Student: How does a binder grip a site that mixes acidic side chains with exposed hydrophobic ones? The target is a plant phosphatidylethanolamine-binding protein: MAQESLRLVSPAISAHEGRLPRQYTLEGQGAKKDMSPPLEWYGVPDGTRSLALVVQDIDADPVLPWTHWVVANITPDTKGLPEGFSGAGGNARGDDAVQEGINDWKQLGWRGPVPDSEGHRIRFKIYALDDVLSLGNKVTVDKVMLAIEGHVLAEADLTAVFSG
The starting minibinder is: QLSVEELIRMLREYMSEERFERYLRELKEYAEKYGLSEDQLKKILRRRLKRPEKYKAEDEEEKQ

Modelled complex:
Amino acid sequence: MAQESLRLVSPAISAHEGRLPRQYTLEGQGAKKDMSPPLEWYGVPDGTRSLALVVQDIDADPVLPWTHWVVANITPDTKGLPEGFSGAGGNARGDDAVQEGINDWKQLGWRGPVPDSEGHRIRFKIYALDDVLSLGNKVTVDKVMLAIEGHVLAEADLTAVFSG
Amino acid sequence: QLSVEELIRMLREYMSEERFERYLRELKEYAEKYGLSEDQLKKILRRRLKRPEKYKAEDEEEKQ
């Protein structure tokens, strides 16, 4: 009878004791830089019609978080996003429903933390929604947050710390 | 040198209308909650305004 709560995890972040590995940051490590991290989630509620993911630096600006990544209209049978899911002009076109948004760096998809973010908390937040969002051509965190009002069945988060 | 009002006008130029209105609402709530001084407001606004410019050159070069 009891339903498990929605949970969000990242195997890469867990393996680094809650720190964001460098390949997911802007400067990167060697040839690997600015990749979106792998994510998995569990406990998606019955009635979920879509999921949305919002990734923000919650320490960069105390007024309004700095958005690194927005993904909307993830299908309810999707169980996670693989490492490198996001790319310039890339992965969102593989599924008509899934849309990546323009982040606070003014770029589509993921852009990783920058050197001035040392010690900042990067919050990954997933929302299970009872509807599919109508967002138009240019998806932004503001459009997503407005569209989800009244539709959130569950939410969960995961916080990584950037360490340069 | 720049006033809070001038910094807010500059921020409007760099944000979409939706983002700017959201930022102003959150700024007002944050400032009231913590009783921010004018200098503290200016620091917040300057940081938000300058961050994209600081890291923009690398991406623009690759994009063009």

Tutor: It must pair charges while covering nonpolar surface. All structures and effects here are predictions, with no binding measured. Each design is compared with the template, the best so far.

Student: Binder Arg19 pairs with target Asp104 and Asp142, and Tyr55 lies against target Trp105 and Pro115. Does R19Y/Y55P cost us predicted binding?

Tutor: Yes, a great deal. No reliable pose emerges. Losing the salt bridges or putting proline in a helix could each explain it.

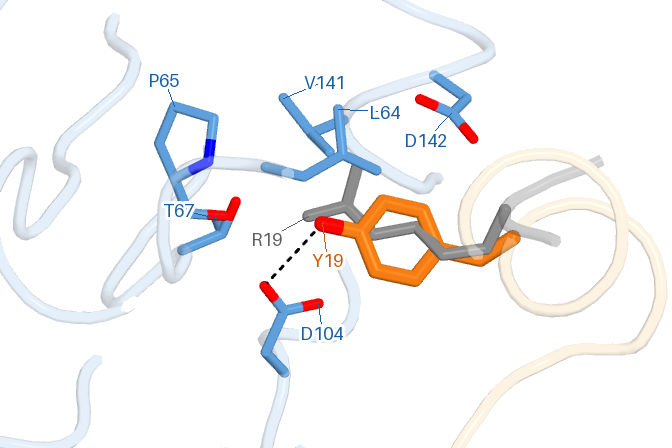
R19Y near target Asp104 and Asp142, with old side chains gray, new ones orange and target residues blue. Only one of the repeated predictions is pictured each time, with dashes for its possible hydrogen bonds; the discussion ignores those that don't recur across predictions.

Student: Binder Arg22 touches target Leu64, and Tyr30 covers target Pro62 and Val63. Is R22W/Y30S predicted to bind more tightly or more loosely?

Tutor: Far more loosely, with its placement uncertain. Serine may leave that hydrophobic loop uncovered, or tryptophan may crowd it.

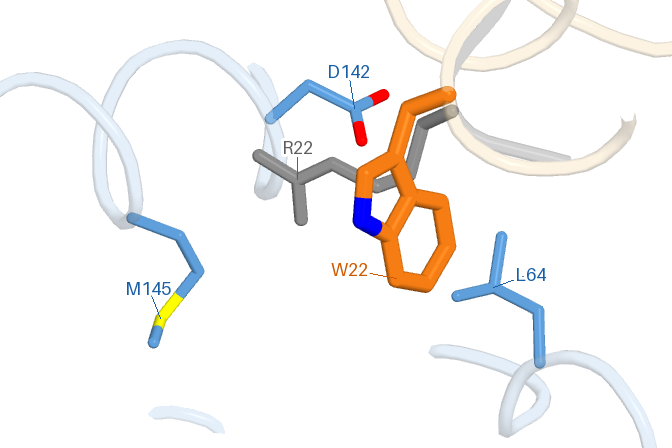
R22W, overlaid on the template's pose, near target Leu64 and Asp142.

Student: Binder Glu26, like Tyr30, meets target Val63. With E26D/Y30W, do we lose predicted affinity?

Tutor: Yes, it falls sharply, and no dependable complex forms. Aspartate's shorter reach or tryptophan's bulk may spoil the fit.

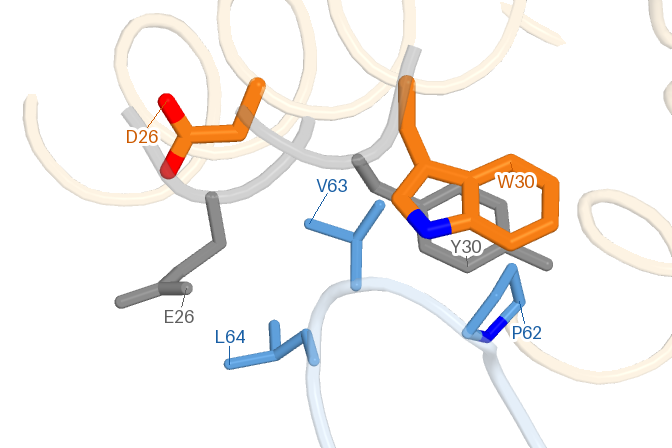
Y30W and E26D beside target Pro62, Val63 and Leu64.

Student: Binder Arg51 pairs with target Asp57 and Asp116, and Asp59 hydrogen-bonds to target Gln107. Would R51H/D59N give a better predicted binder?

Tutor: No, a much worse one, without a trustworthy pose. Histidine, short and mostly neutral, probably cannot bridge those aspartates, though D59N may contribute.

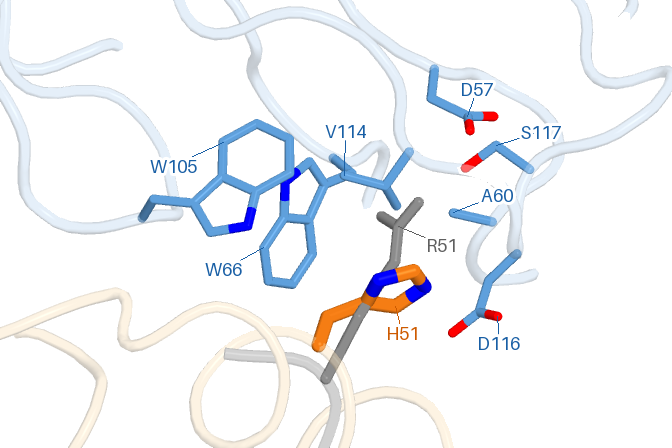
R51H among target Asp57, Trp66, Trp105 and Asp116.

Student: Binder Glu18 grazes target Asp142, and Leu27 rests on target Val63. Does E18S/L27I hold on as well in the model?

Tutor: No, far less well. Ile27 still meets Val63, but Ser18 makes no lasting contact, and binder Arg19 loses its hydrogen bond to target Pro65's backbone. Perhaps the branched isoleucine shifts the helix.

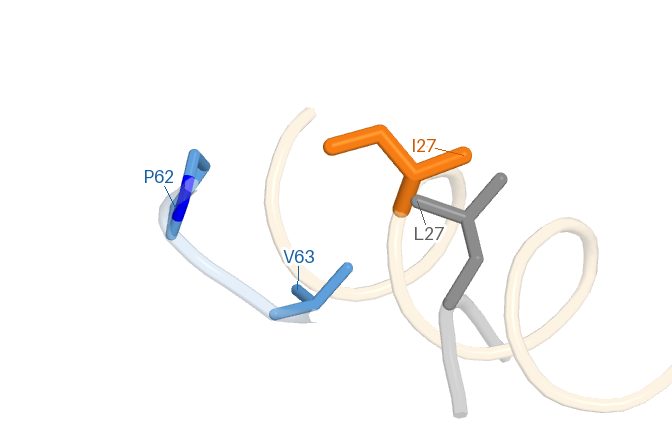
L27I beside target Pro62 and Val63.

Student: Binder Ser16 has no stable contact, and Pro52 leans on target Trp66. Would S16D/P52A hurt the predicted grip?

Tutor: No, it improves it, and this becomes the template. Asp16 brushes target Lys138 and Thr140, Ala52 skims Trp66, and binder Arg22 gains a salt bridge to target Asp142. Removing proline may steady the third helix, but neither change is tested alone.

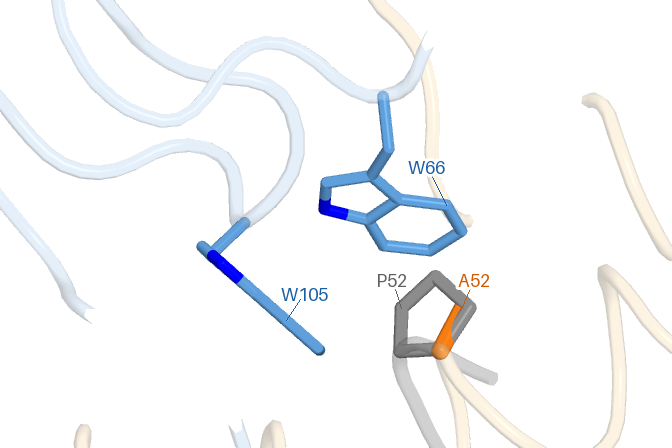
P52A beside target Trp66 and Trp105.

Student: Binder Arg19 still pairs with target Asp104 and Asp142, while Ala52 skims target Trp66. Does R19N/A52V cost predicted binding?

Tutor: Yes, heavily. Val52 sits against Trp66, but Asn19 only grazes the aspartates. The lost bridges may matter, or valine may suit the helix poorly.

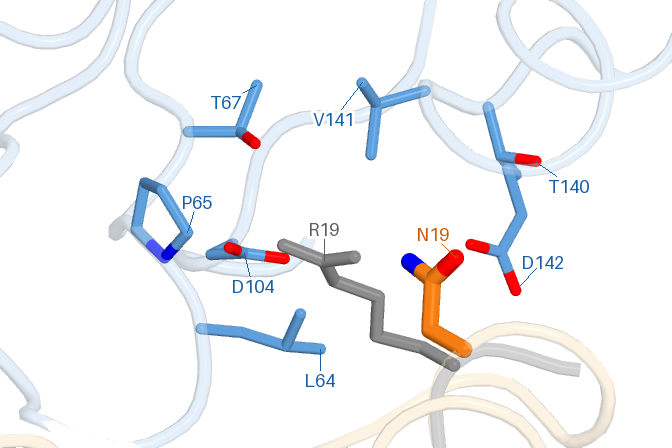
R19N near target Asp104, Val141 and Asp142.

Student: Binder Asp59 now pairs with target Arg111. Changing it along with the bridging Arg19, is R19H/D59E predicted tighter or looser?

Tutor: Much looser. His19 touches target Asp104 without a salt bridge, and Glu59 trades Arg111 for a hydrogen bond to target Gln107. Losing ion pairs at both positions may be the cause.

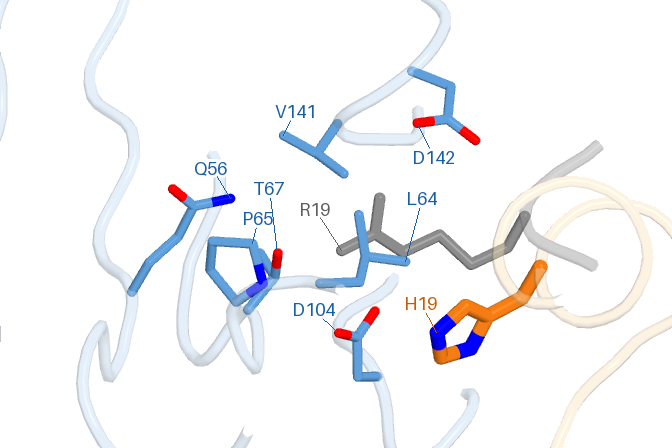
R19H near target Leu64, Asp104 and Asp142.

Student: Binder Arg19 and Arg22 both pair with target Asp142. With R19H/R22Y, do we lose predicted affinity?

Tutor: Yes, a lot. His19 hydrogen-bonds to target Asp104 and Asp142, and Tyr22 lies against target Leu64 and Asp142. Neither supplies a full positive charge, which Asp142 plausibly needs.

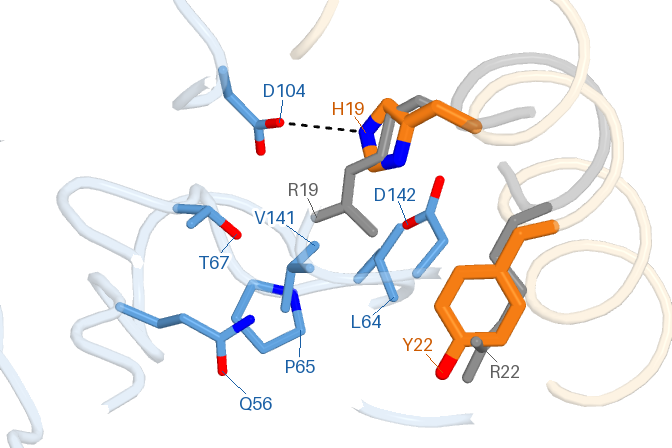
R19H and R22Y near target Leu64, Asp104 and Asp142.

Student: Binder Asp16 brushes target Lys138, while Tyr23 hydrogen-bonds to target Asp61 and covers Val63 and Leu64. Would D16K/Y23L make a better predicted binder?

Tutor: No, a far worse one that finds no settled position. Leucine cannot make that hydrogen bond, and Lys16 might repel Lys138.

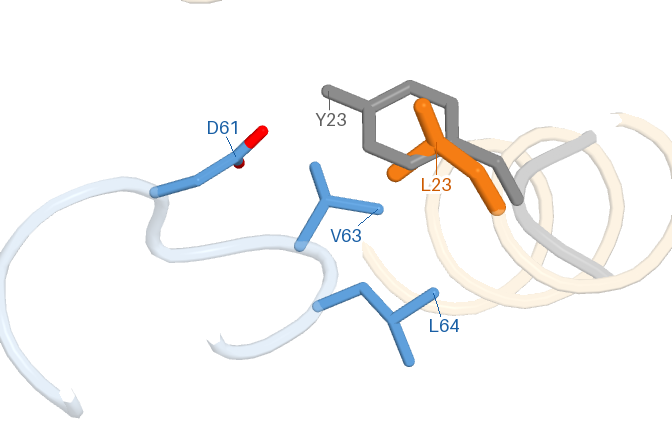
Y23L, overlaid on the template's pose, beside target Asp61, Val63 and Leu64.

Student: Binder Lys43 makes no lasting contact, whereas Arg19 bridges target Asp104 and Asp142. Does R19H/K43Q hold on as well in the model?

Tutor: Yes, and even better, so it is the new template. His19 hydrogen-bonds to Asp142, and Gln43 stays off the interface. Arg19 is thus replaceable, perhaps because Arg22 and Asp59 remain, unlike in the earlier histidine designs. The contacts do not explain the gain itself.

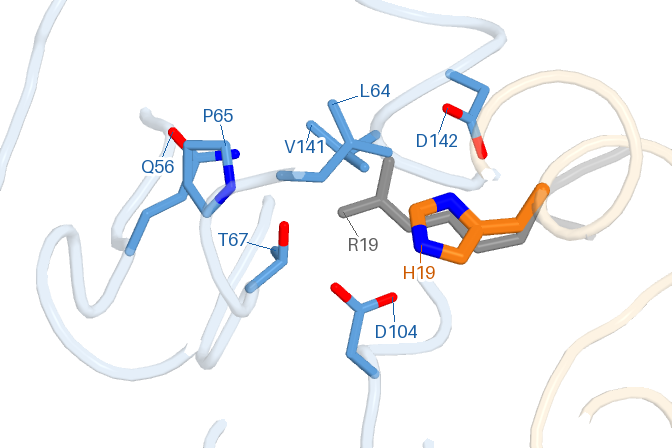
R19H near target Asp104, Val141 and Asp142.

Student: Binder Glu26 now touches target Leu64, while Arg48 pairs with target Asp61 and lies on Trp66. Would E26M/R48M hurt the predicted grip?

Tutor: Yes, severely, leaving no credible pose. Methionine could cover Trp66 but cannot pair with Asp61; E26M may also contribute.

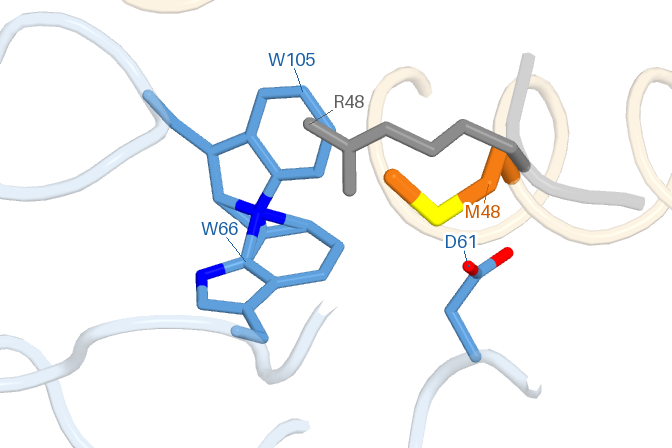
R48M beside target Asp61, Trp66 and Trp105.

Student: Binder Glu13 and Lys56 just reach target Lys106 and Arg111, respectively. Does E13R/K56R cost predicted binding?

Tutor: No, binding holds about level, and the template stays. Both arginines make the same glancing contacts, probably too peripheral to matter.

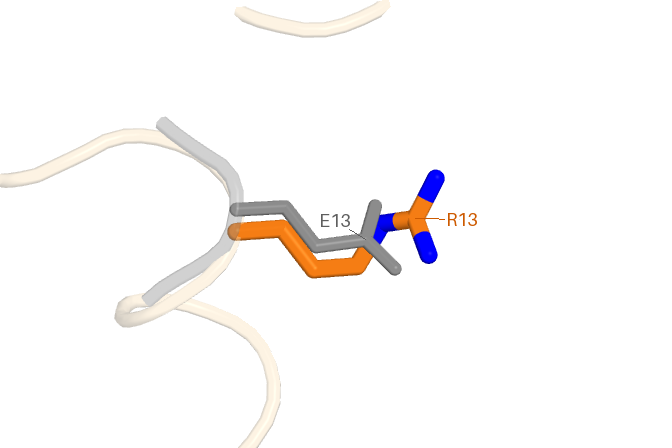
E13R, with no target residue close enough to draw.

Student: Binder Tyr30 rests on target Pro62, and Lys56 grazes target Arg111. Is Y30R/K56E predicted tighter or looser?

Tutor: Far looser. Arg30 still touches Pro62 and hydrogen-bonds to its backbone, but Glu56 makes no stable contact, and binder Arg51 loses target Asp57 and Ser117. That disruption may outweigh the new bond.

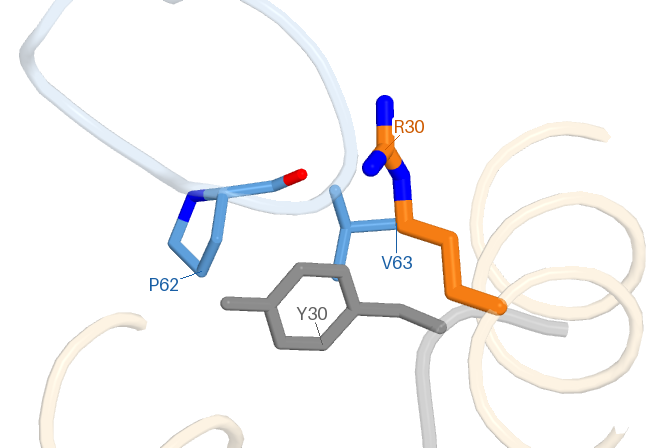
Y30R beside target Pro62 and Val63.

Student: Binder Tyr23 hydrogen-bonds to target Asp61, and Tyr55 to target Asp116, each also covering hydrophobic surface. With Y23R/Y55N, do we lose predicted affinity?

Tutor: Yes, steeply, and the pose is unresolved. Both replacements can hydrogen-bond, but probably neither matches a ring's coverage.

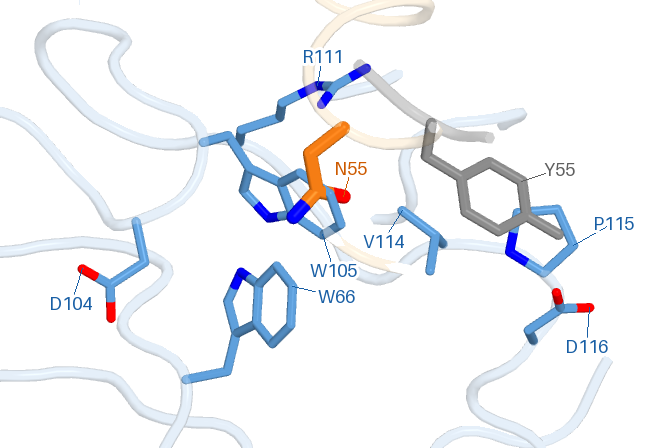
Y55N, overlaid on the template's pose, near target Trp105, Pro115 and Asp116.

Student: Binder Glu26 meets target Leu64, and Arg48 pairs with target Asp61. Would E26D/R48M give a better predicted binder?

Tutor: No, a much worse one, with no convincing placement. Losing the Asp61 bridge is again a suspect, but both R48M designs also alter Glu26.

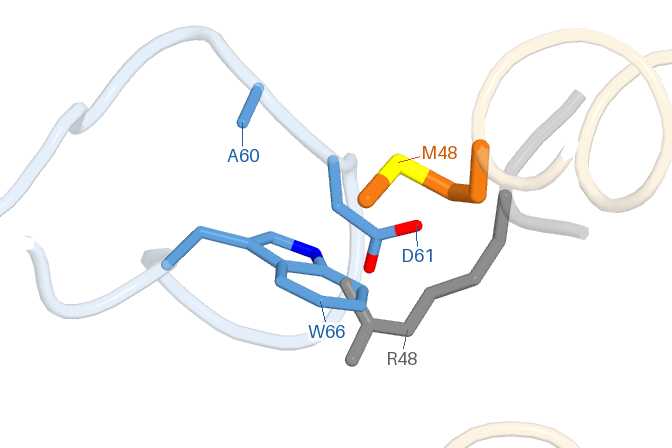
R48M near target Ala60, Asp61 and Trp66.

Student: Which design is best overall, and what does this target want?

Tutor: The one carrying S16D/R19H/K43Q/P52A, predicted to bind better than the start through a confidently modelled interface: QLSVEELIRMLREYMDEEHFERYLRELKEYAEKYGLSEDQLKQILRRRLKRAEKYKAEDEEEKQ

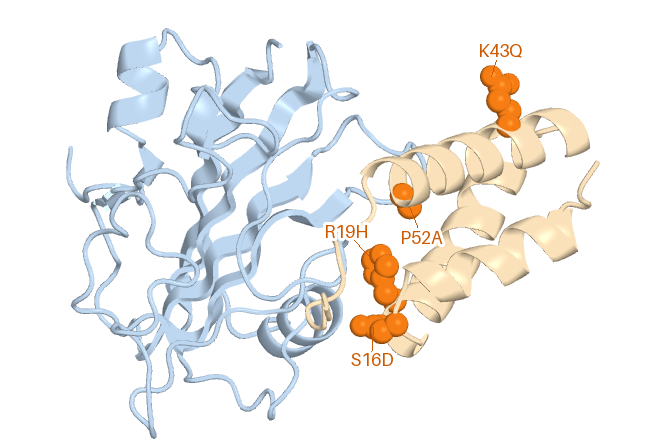
The final complex, target pale blue and binder pale orange, with changed side chains as orange spheres.

Tutor: The predictions favor binder arginines at 22, 48 and 51, facing target Asp142, Asp61 and Asp57, with the latter two arginines also lying on target Trp66. They favor binder Tyr23, Leu27 and Tyr30 over the target's Pro62 to Leu64 loop, and binder Tyr55 against target Trp105, Val114, Pro115 and Asp116. Histidine can serve at binder position 19, at least with Arg22 and Asp59 retained, and alanine at 52 appears suitable.

Since changes come in pairs, individual roles remain inferences. Still, the predictions argue against neutralizing those three arginines, replacing the interface tyrosines, altering Glu26 or putting proline into the third helix.